Mutations in a minibinder for a TetR/AcrR family regulator

The target was a TetR/AcrR family transcriptional regulator from Neiella.

Target sequence: MLASTETILKAARQCFFQHGYTTSSIAMISRYADISRVTIHKQFGSKEQLFRAFLKHEHESQYSKLAGYITDYDCIWQQLEVMLLDWGRPLFEEITDKLVLSDLVRTASDHCQDIFDSHSAVITDFVVSALAEAEKKSQISFAQQSLTPREFAETLVVTAKAIFSISPLTDGKQAVLNNLAIYRAALSR

Starting binder sequence: SSEREKLMELIRKMMKYFKELLKVLDDEEDKDDDDDHDSSDNIEKMINALRIDIKFLRKILKSLENQ

Backbone model:
């Protein structure tokens, strides 16, 4: 990635998290980055294309951390907790305006369905692998459960997206912790 | 027993929370019905996941109630 590309994406992140997609403009992002509008247009094109690039960049950052959860933690419930809280942290701590969060979530739904699906697939595959290792280590069992490990993983990932995305009702961090505590009680050996 | 009762109460609380999220998502899906249906697909996926989760939580709760 070119140095100016990284600088522009960081500036876009700051601008989108503070103002939302609708209110943000290439001119505003140019000021955040101290990089000309012409350069930003040449590298990314439209605001929509820049938003898509920003979202992919956020997801790639999340993917780079996945192996670390396995190496740093032995317990499946700790691995899932740290991963989910790292994933949710921007939405809990960096976006302070509910209307901004709602606008960003709707923009991602309207313009980034493919990116949403790709992210869900990558994280689900990671969770399936982590659950398989935990089952081999006898930490958990799905033998008496109505969901397979993959069905559980798919549900866990998409439910987490729902928790993090919904503006007026989410206490997202505590909801994730409560959800995992229940599953730990139900699945642990 | 005290731990079992605490877990059952937590499950009931989580089921109520997920049902409230469903109400919010159902309202968002209605707003999107006249627009590009591809944009509402993520909302439908979230609705489906929450329903599966509620059903799974309900089964856990019933198992605890029968102990």
């Amino acid at each position: 990635m070119l140095a100016s590309t990284e600088t522009i994406l960081k500036a876009a992140r700051q601008c989108f998290f503070q103002h939302g997609y609708t209110t943000s403009s290439i001119a505003m992002i140019s000021r955040y980055a101290d990089i000309s509008r012409v350069t930003i247009h040449k590298q990314f094109g439209s605001k929509e294309q820049l938003f898509r690039a920003f979202l992919k960049h956020e997801h790639e950052s999340q993917y780079s951390k996945l192996a670390g959860y396995i190496t740093d933690y032995d317990c499946i419930w700790q691995q899932l907790e740290v991963m989910l809280l790292d994933w949710g942290r921007p939405l809990f701590e960096e976006i302070t305006d509910k209307l901004v969060l709602s606008d960003l979530v709707r923009t991602a739904s309207d313009h980034c369905q493919d990116i949403f699906d790709s992210h869900s697939a990558v994280i689900t595959d990671f969770v399936v692998s982590a659950l398989a290792e935990a089952e081999k280590k006898s930490q958990i069992s799905f033998a008496q459960q109505s969901l397979t490990p993959r069905e559980f993983a798919e549900t866990l990932v998409v439910t987490a997206k729902a928790i993090f995305s919904i503006s007026p009702l989410t206490d997202g961090k505590q909801a994730v912790l409560n959800n995992l505590a229940i599953y730990r009680a139900a699945l642990s050996r | 027993s005290s731990e079992r009762e605490k877990l059952m109460e937590l499950i009931r609380k989580m089921m109520k929370y997920f049902k409230e999220l469903l109400k919010v998502l159902d309202d968002e899906e209605d707003k999107d019905d006249d627009d590009d249906h591809d944009s509402s697909d993520n909302i439908e996926k979230m609705i489906n996941a929450l329903r599966i989760d509620i059903k799974f939580l309900r089964k856990i709760l019933k198992s605890l109630e029968n102990q």

All structures and effects on binding described here came from computation rather than experiment.

The first variant changed binder Asp41 to Tyr, Ile52 to Ala and Phe56 to Asn, and was predicted to enhance affinity. Asp41 had sat near the like charge of target Asp117, whereas Tyr41 hydrogen-bonded to that residue and packed against target Gln113, plausibly relieving a repulsion. Ala52 gave up most of the isoleucine's packing. Asn56 covered less surface than phenylalanine but added a hydrogen bond to target Tyr183. Their separate contributions were unresolved, and all three mutations entered the baseline.

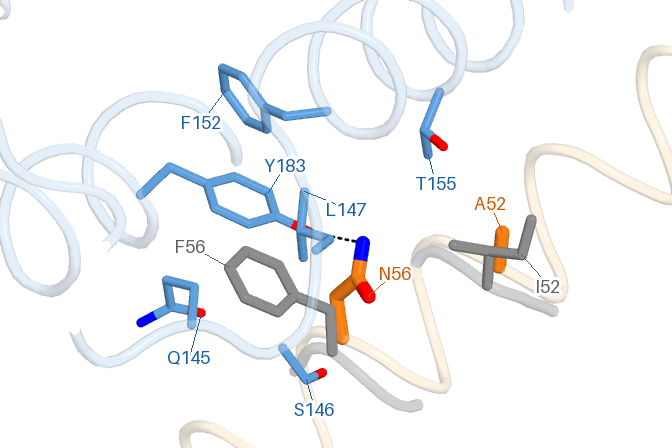
Phe56 to Asn and Ile52 to Ala near target Leu147, Thr155 and Tyr183, with old side chains gray, new ones orange and target residues blue. Each close-up shows one of several predicted models, with close polar atoms joined by dashes; some don't hold up in repeat predictions, and the text doesn't count them.

With Lys13 to Ala, Leu25 to Val and Asp38 to Tyr, the binder was predicted to perform worse than the baseline. Val25 still met target Ile166, and position 13 had no steady contact either way. Tyr38 traded a backbone hydrogen bond to target Gln113 for packing, while binder Glu28 lost its salt bridge to target Arg106. These polar losses may have contributed, and the baseline stood.

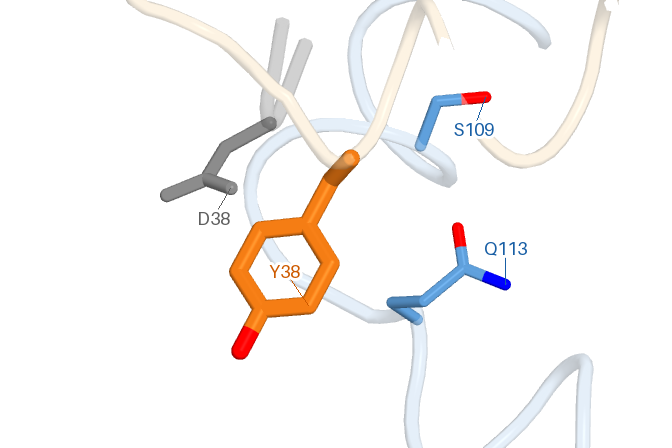
Asp38 to Tyr beside target Ser109 and Gln113.

The variant combining Ile11 to Thr, Asp27 to Ala and Asp53 to Asn was modelled as binding about as well as the baseline, and was not kept. Thr11 only grazed target Ile182, and position 27 remained clear of the target. Asn53 reproduced the aspartate's hydrogen bonds to target Thr159, Asn179 and Tyr183, suggesting that this site needed no negative charge.

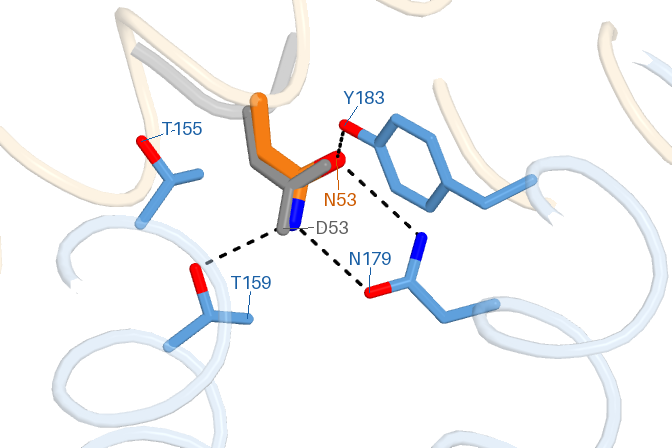
Asp53 to Asn among target Thr155, Thr159, Asn179 and Tyr183.

Changing Phe18 to Leu, Glu28 to His and Asp53 to Glu was predicted to preserve affinity, leaving the baseline in place. Leu18 lost most of the ring's packing, and His28 lost the salt bridge to target Arg106. The longer Glu53 kept its hydrogen bond to target Tyr183 but not those to Thr159 and Asn179. New contacts from binder Tyr17 to target Ile163 and Thr170 may have compensated.

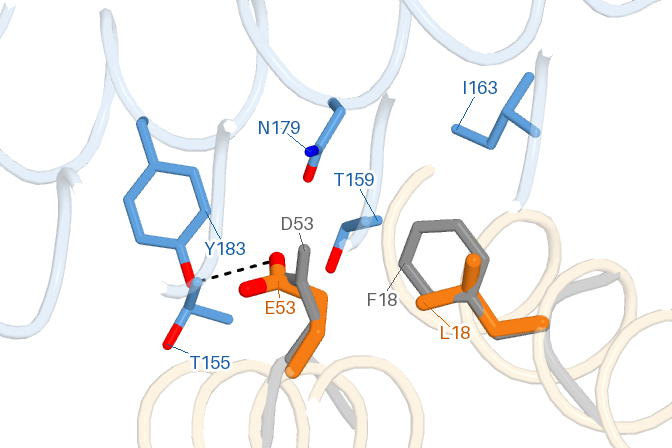
Asp53 to Glu and Phe18 to Leu near target Thr159, Ile163, Asn179 and Tyr183.

The variant carrying Lys13 to Arg, Leu21 to Asn and Leu57 to Arg performed far worse in the predictions and was discarded. It could not be placed reliably on the target, so only the old contacts offered clues. Leu21 had rested on target Ile163 and Ile166, and Leu57 on target Ile182 and Tyr183. Polar or charged replacements probably suited these hydrophobic surfaces poorly.

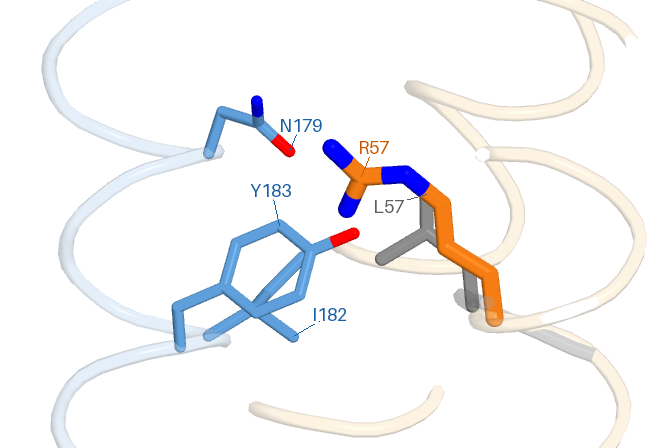
Leu57 to Arg, overlaid on the baseline pose, near target Asn179, Ile182 and Tyr183.

Phe18 to Leu, Tyr41 to Lys and Leu57 to Phe gave a much weaker predicted binder, which was set aside. Lys41 made no steady contact, even with the oppositely charged target Asp117. Phe57 kept the leucine's partners and also reached target Asn179, though its bulk may have shifted the fit. Because Leu18 had been tolerated in another combination, suspicion fell more on the other two mutations.

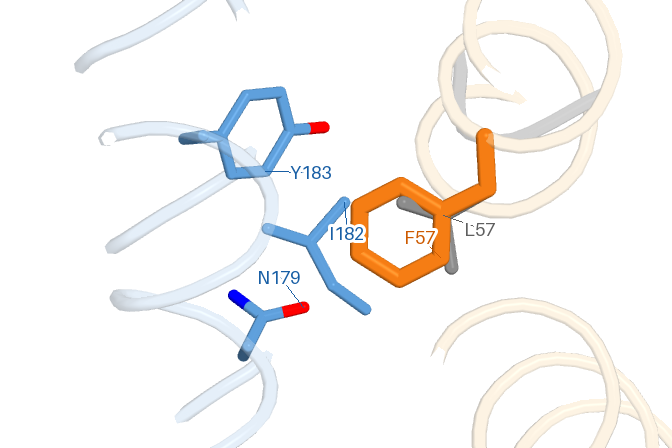
Leu57 to Phe beside target Asn179, Ile182 and Tyr183.

Together, Val24 to Gly, Glu28 to Gln and Ile60 to Leu were predicted to lower affinity sharply, and none was adopted. The binding geometry became uncertain. Glycine removed the side chain that had met target Ile166 and may have loosened the first helix. Glutamine lacked the charge that had paired with target Arg106, and leucine altered the shape presented to target Tyr183 and Ala186.

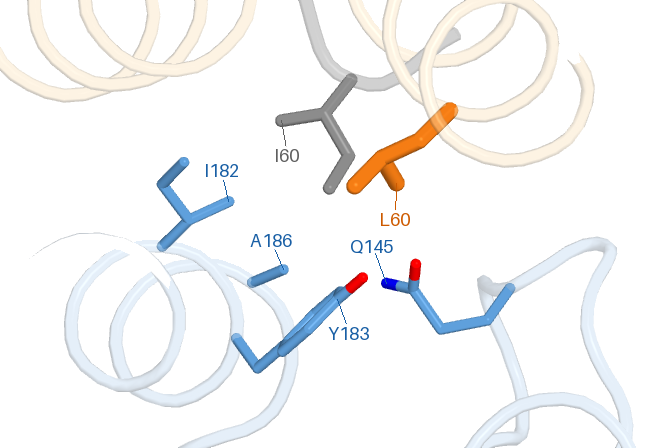
Ile60 to Leu near target Ile182, Tyr183 and Ala186.

A variant with Lys13 to Ala, Leu50 to Lys, Leu57 to Ile and Ile60 to Val was computed to perform far below the baseline, which was retained. No dependable complex emerged. Leu50 had packed against target Ala162, where a lysine might have been buried without a partner for its charge. The subtler mutations at 57 and 60 could also have disturbed packing around target Tyr183.

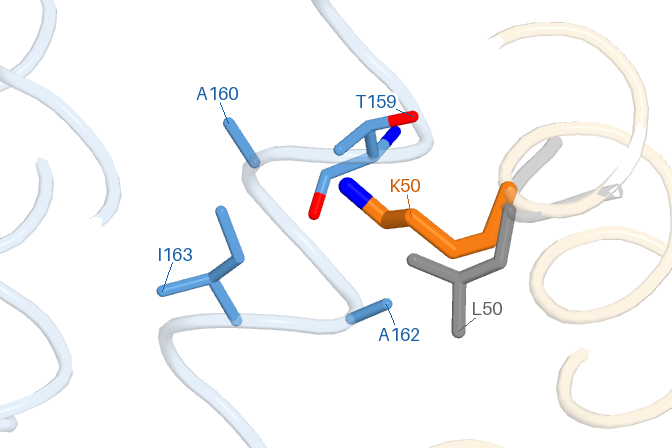
Leu50 to Lys, overlaid on the baseline pose, near target Thr159, Ala162 and Ile163.

Phe18 to Val, Met46 to Gln and Lys59 to Glu produced a far weaker binder by prediction, with no trustworthy placement, and were dropped. Met46 had lain against target Phe116, Lys161, Ala162 and Ser165, a site perhaps less suited to a polar amide. Valine offered less reach than Phe18 toward target Thr159 and Ile163, and glutamate replaced the lysine that had hydrogen-bonded to target Ser146.

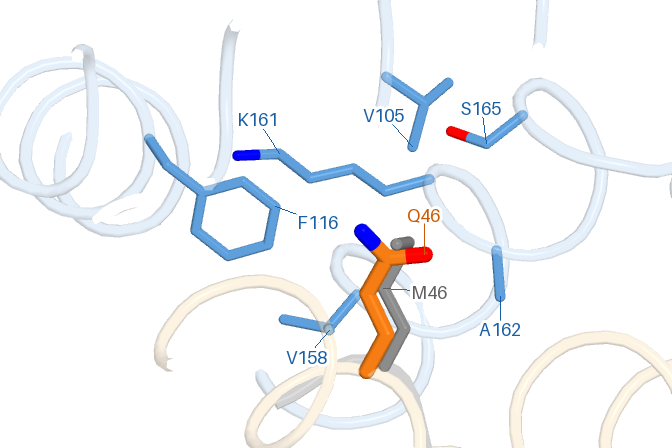
Met46 to Gln, overlaid on the baseline pose, near target Phe116, Lys161, Ala162 and Ser165.

The combination of Asp38 to Gly, Ser40 to Ile and Asp53 to Asn left predicted affinity about the same and was not carried forward. Gly38 lost the backbone hydrogen bond to target Gln113, and Ile40 merely brushed target Arg106 and Ser109, suggesting that both positions were peripheral. Asn53 again maintained the aspartate's hydrogen bonds.

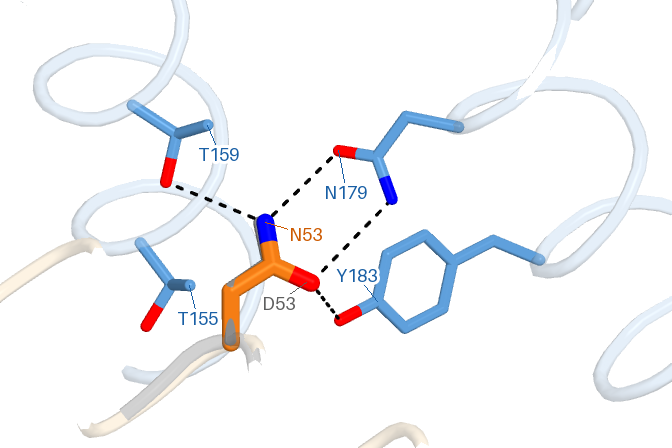
Asp53 to Asn with target Thr155, Thr159, Asn179 and Tyr183.

With Glu28 to Asn, Lys31 to Arg, Met46 to Phe and Leu50 to Arg, predicted performance fell far below the baseline, which stayed unchanged. The model found no convincing arrangement. Positive charge had again replaced Leu50 opposite target Ala162, and a rigid ring may have fitted there less readily than the flexible Met46. Asn28 also lacked the charge to pair with target Arg106.

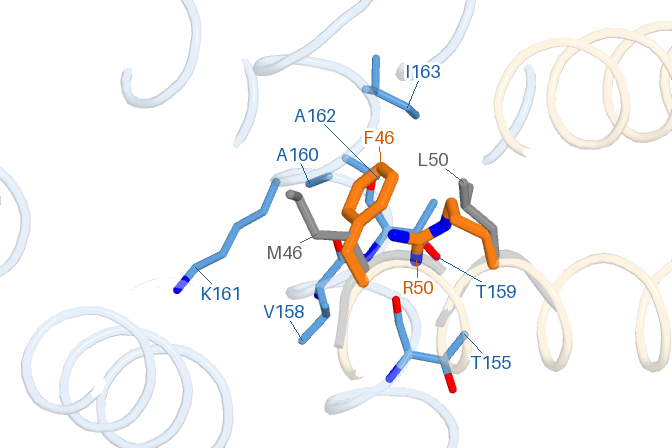
Met46 to Phe and Leu50 to Arg, overlaid on the baseline pose, near target Val158, Lys161, Ala162 and Ile163.

The variant bearing Ile11 to Thr, Asp32 to Leu, Asp53 to Asn and Ser63 to Lys was a stronger predicted binder and became the baseline. Thr11 and Asn53 behaved as they had earlier, Leu32 made no steady contact, and Lys63 only skimmed target Gln144 and Gln145. These contacts did not explain the gain. Elsewhere, binder Asn42 gained hydrogen bonds to target Ser109 and Gln113, and binder Ile60 reached target Ile182, although the Glu28 salt bridge and some packing on target Ile163 disappeared. A small resettling of the interface may have been responsible.

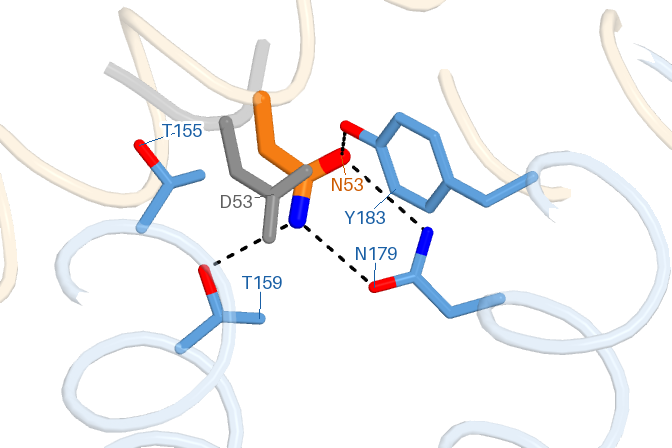
Asp53 to Asn facing target Thr155, Thr159, Asn179 and Tyr183.

Leu10 to Ala, Met14 to Ile and Asp38 to Glu were predicted to reduce affinity greatly and were rejected. The complex was too uncertain to read. Leu10 and Met14 had both covered target Asn178 and Ile182, with the methionine extending to target Ala175 and Asn179. Shorter side chains probably left this patch poorly filled, while the effect of Glu38 near target Gln113 was unknown.

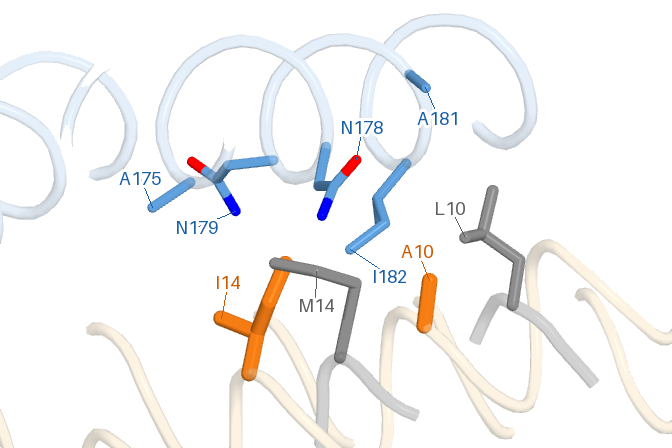
Met14 to Ile and Leu10 to Ala near target Ala175, Asn178, Asn179 and Ile182.

The variant with Met14 to Ile, Phe18 to Ile and Met46 to Gln was expected to perform far worse than the baseline and was not retained. It too lacked a credible binding mode. Isoleucine branches close to the backbone and may not have matched the reach of Met14 and Phe18 toward target Asn179. Gln46 again put a polar group where methionine had met target Ala162.

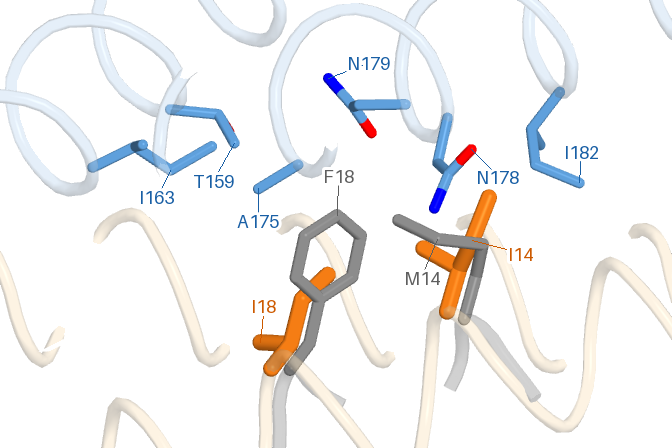
Met14 to Ile and Phe18 to Ile near target Thr159, Ala175, Asn179 and Ile182.

Glu20 to Asp, Asp38 to Gly, Asn42 to Glu and Ile43 to Val gave predicted binding on par with the baseline, which was kept. Positions 20 and 43 made no steady contact, and Gly38 touched the target only lightly. Glu42 exchanged hydrogen bonds to target Ser109 and Gln113 for packing and a salt bridge to target Lys161. It also approached the like charge of target Asp117, so gains and losses may have cancelled.

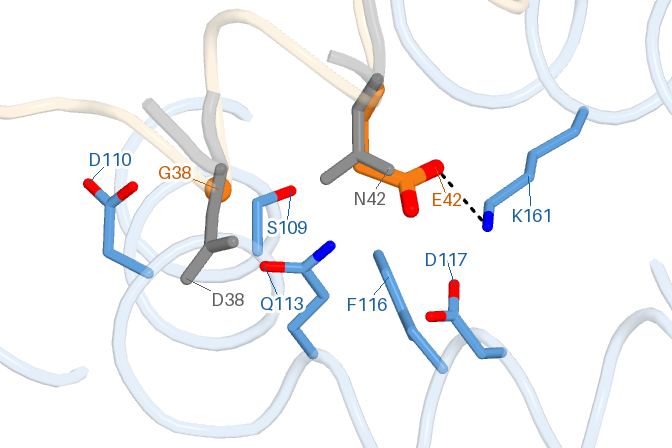
Asn42 to Glu and Asp38 to Gly near target Ser109, Gln113, Asp117 and Lys161.

The best design overall carried Ile11 to Thr, Asp32 to Leu, Asp41 to Tyr, Ile52 to Ala, Asp53 to Asn, Phe56 to Asn and Ser63 to Lys. It had a confidently modelled interface and was predicted to bind better than the starting design.

Final binder sequence: SSEREKLMELTRKMMKYFKELLKVLDDEEDKLDDDDHDSSYNIEKMINALRANIKNLRKILKKLENQ

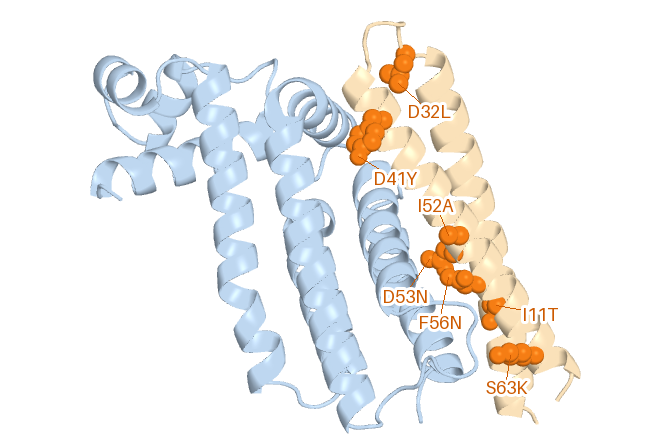
The whole final complex, with the target pale blue, the binder pale orange and side chains that differ from the start as orange spheres.

The predictions favored a largely hydrophobic face on both binder helices. Leu7, Leu10, Met14, Leu57 and Ile60 gathered around target Ile182, while Leu21, Val24 and Leu25 covered target Ile166. Tyr17 and Phe18 packed near target Ile163 and Thr159, and Met46 met target Ala162.

Within that face, the models favored short hydrogen-bonding side chains: Asn or Asp at binder position 53 for target Thr159, Asn179 and Tyr183, and Asn at 56 for target Tyr183. At the edges, binder Asn42 bonded to target Ser109 and Gln113, and binder Lys59 to target Ser146. Neutral Tyr at binder position 41 accompanied an improvement, though its contacts did not persist in the best design.

The predictions argued against charged or polar replacements at binder positions 21, 46, 50 and 57, and against shortening or reshaping the side chains at 10, 14, 24, 46, 57 and 60. Since every variant combined several mutations, these preferences remained inferences.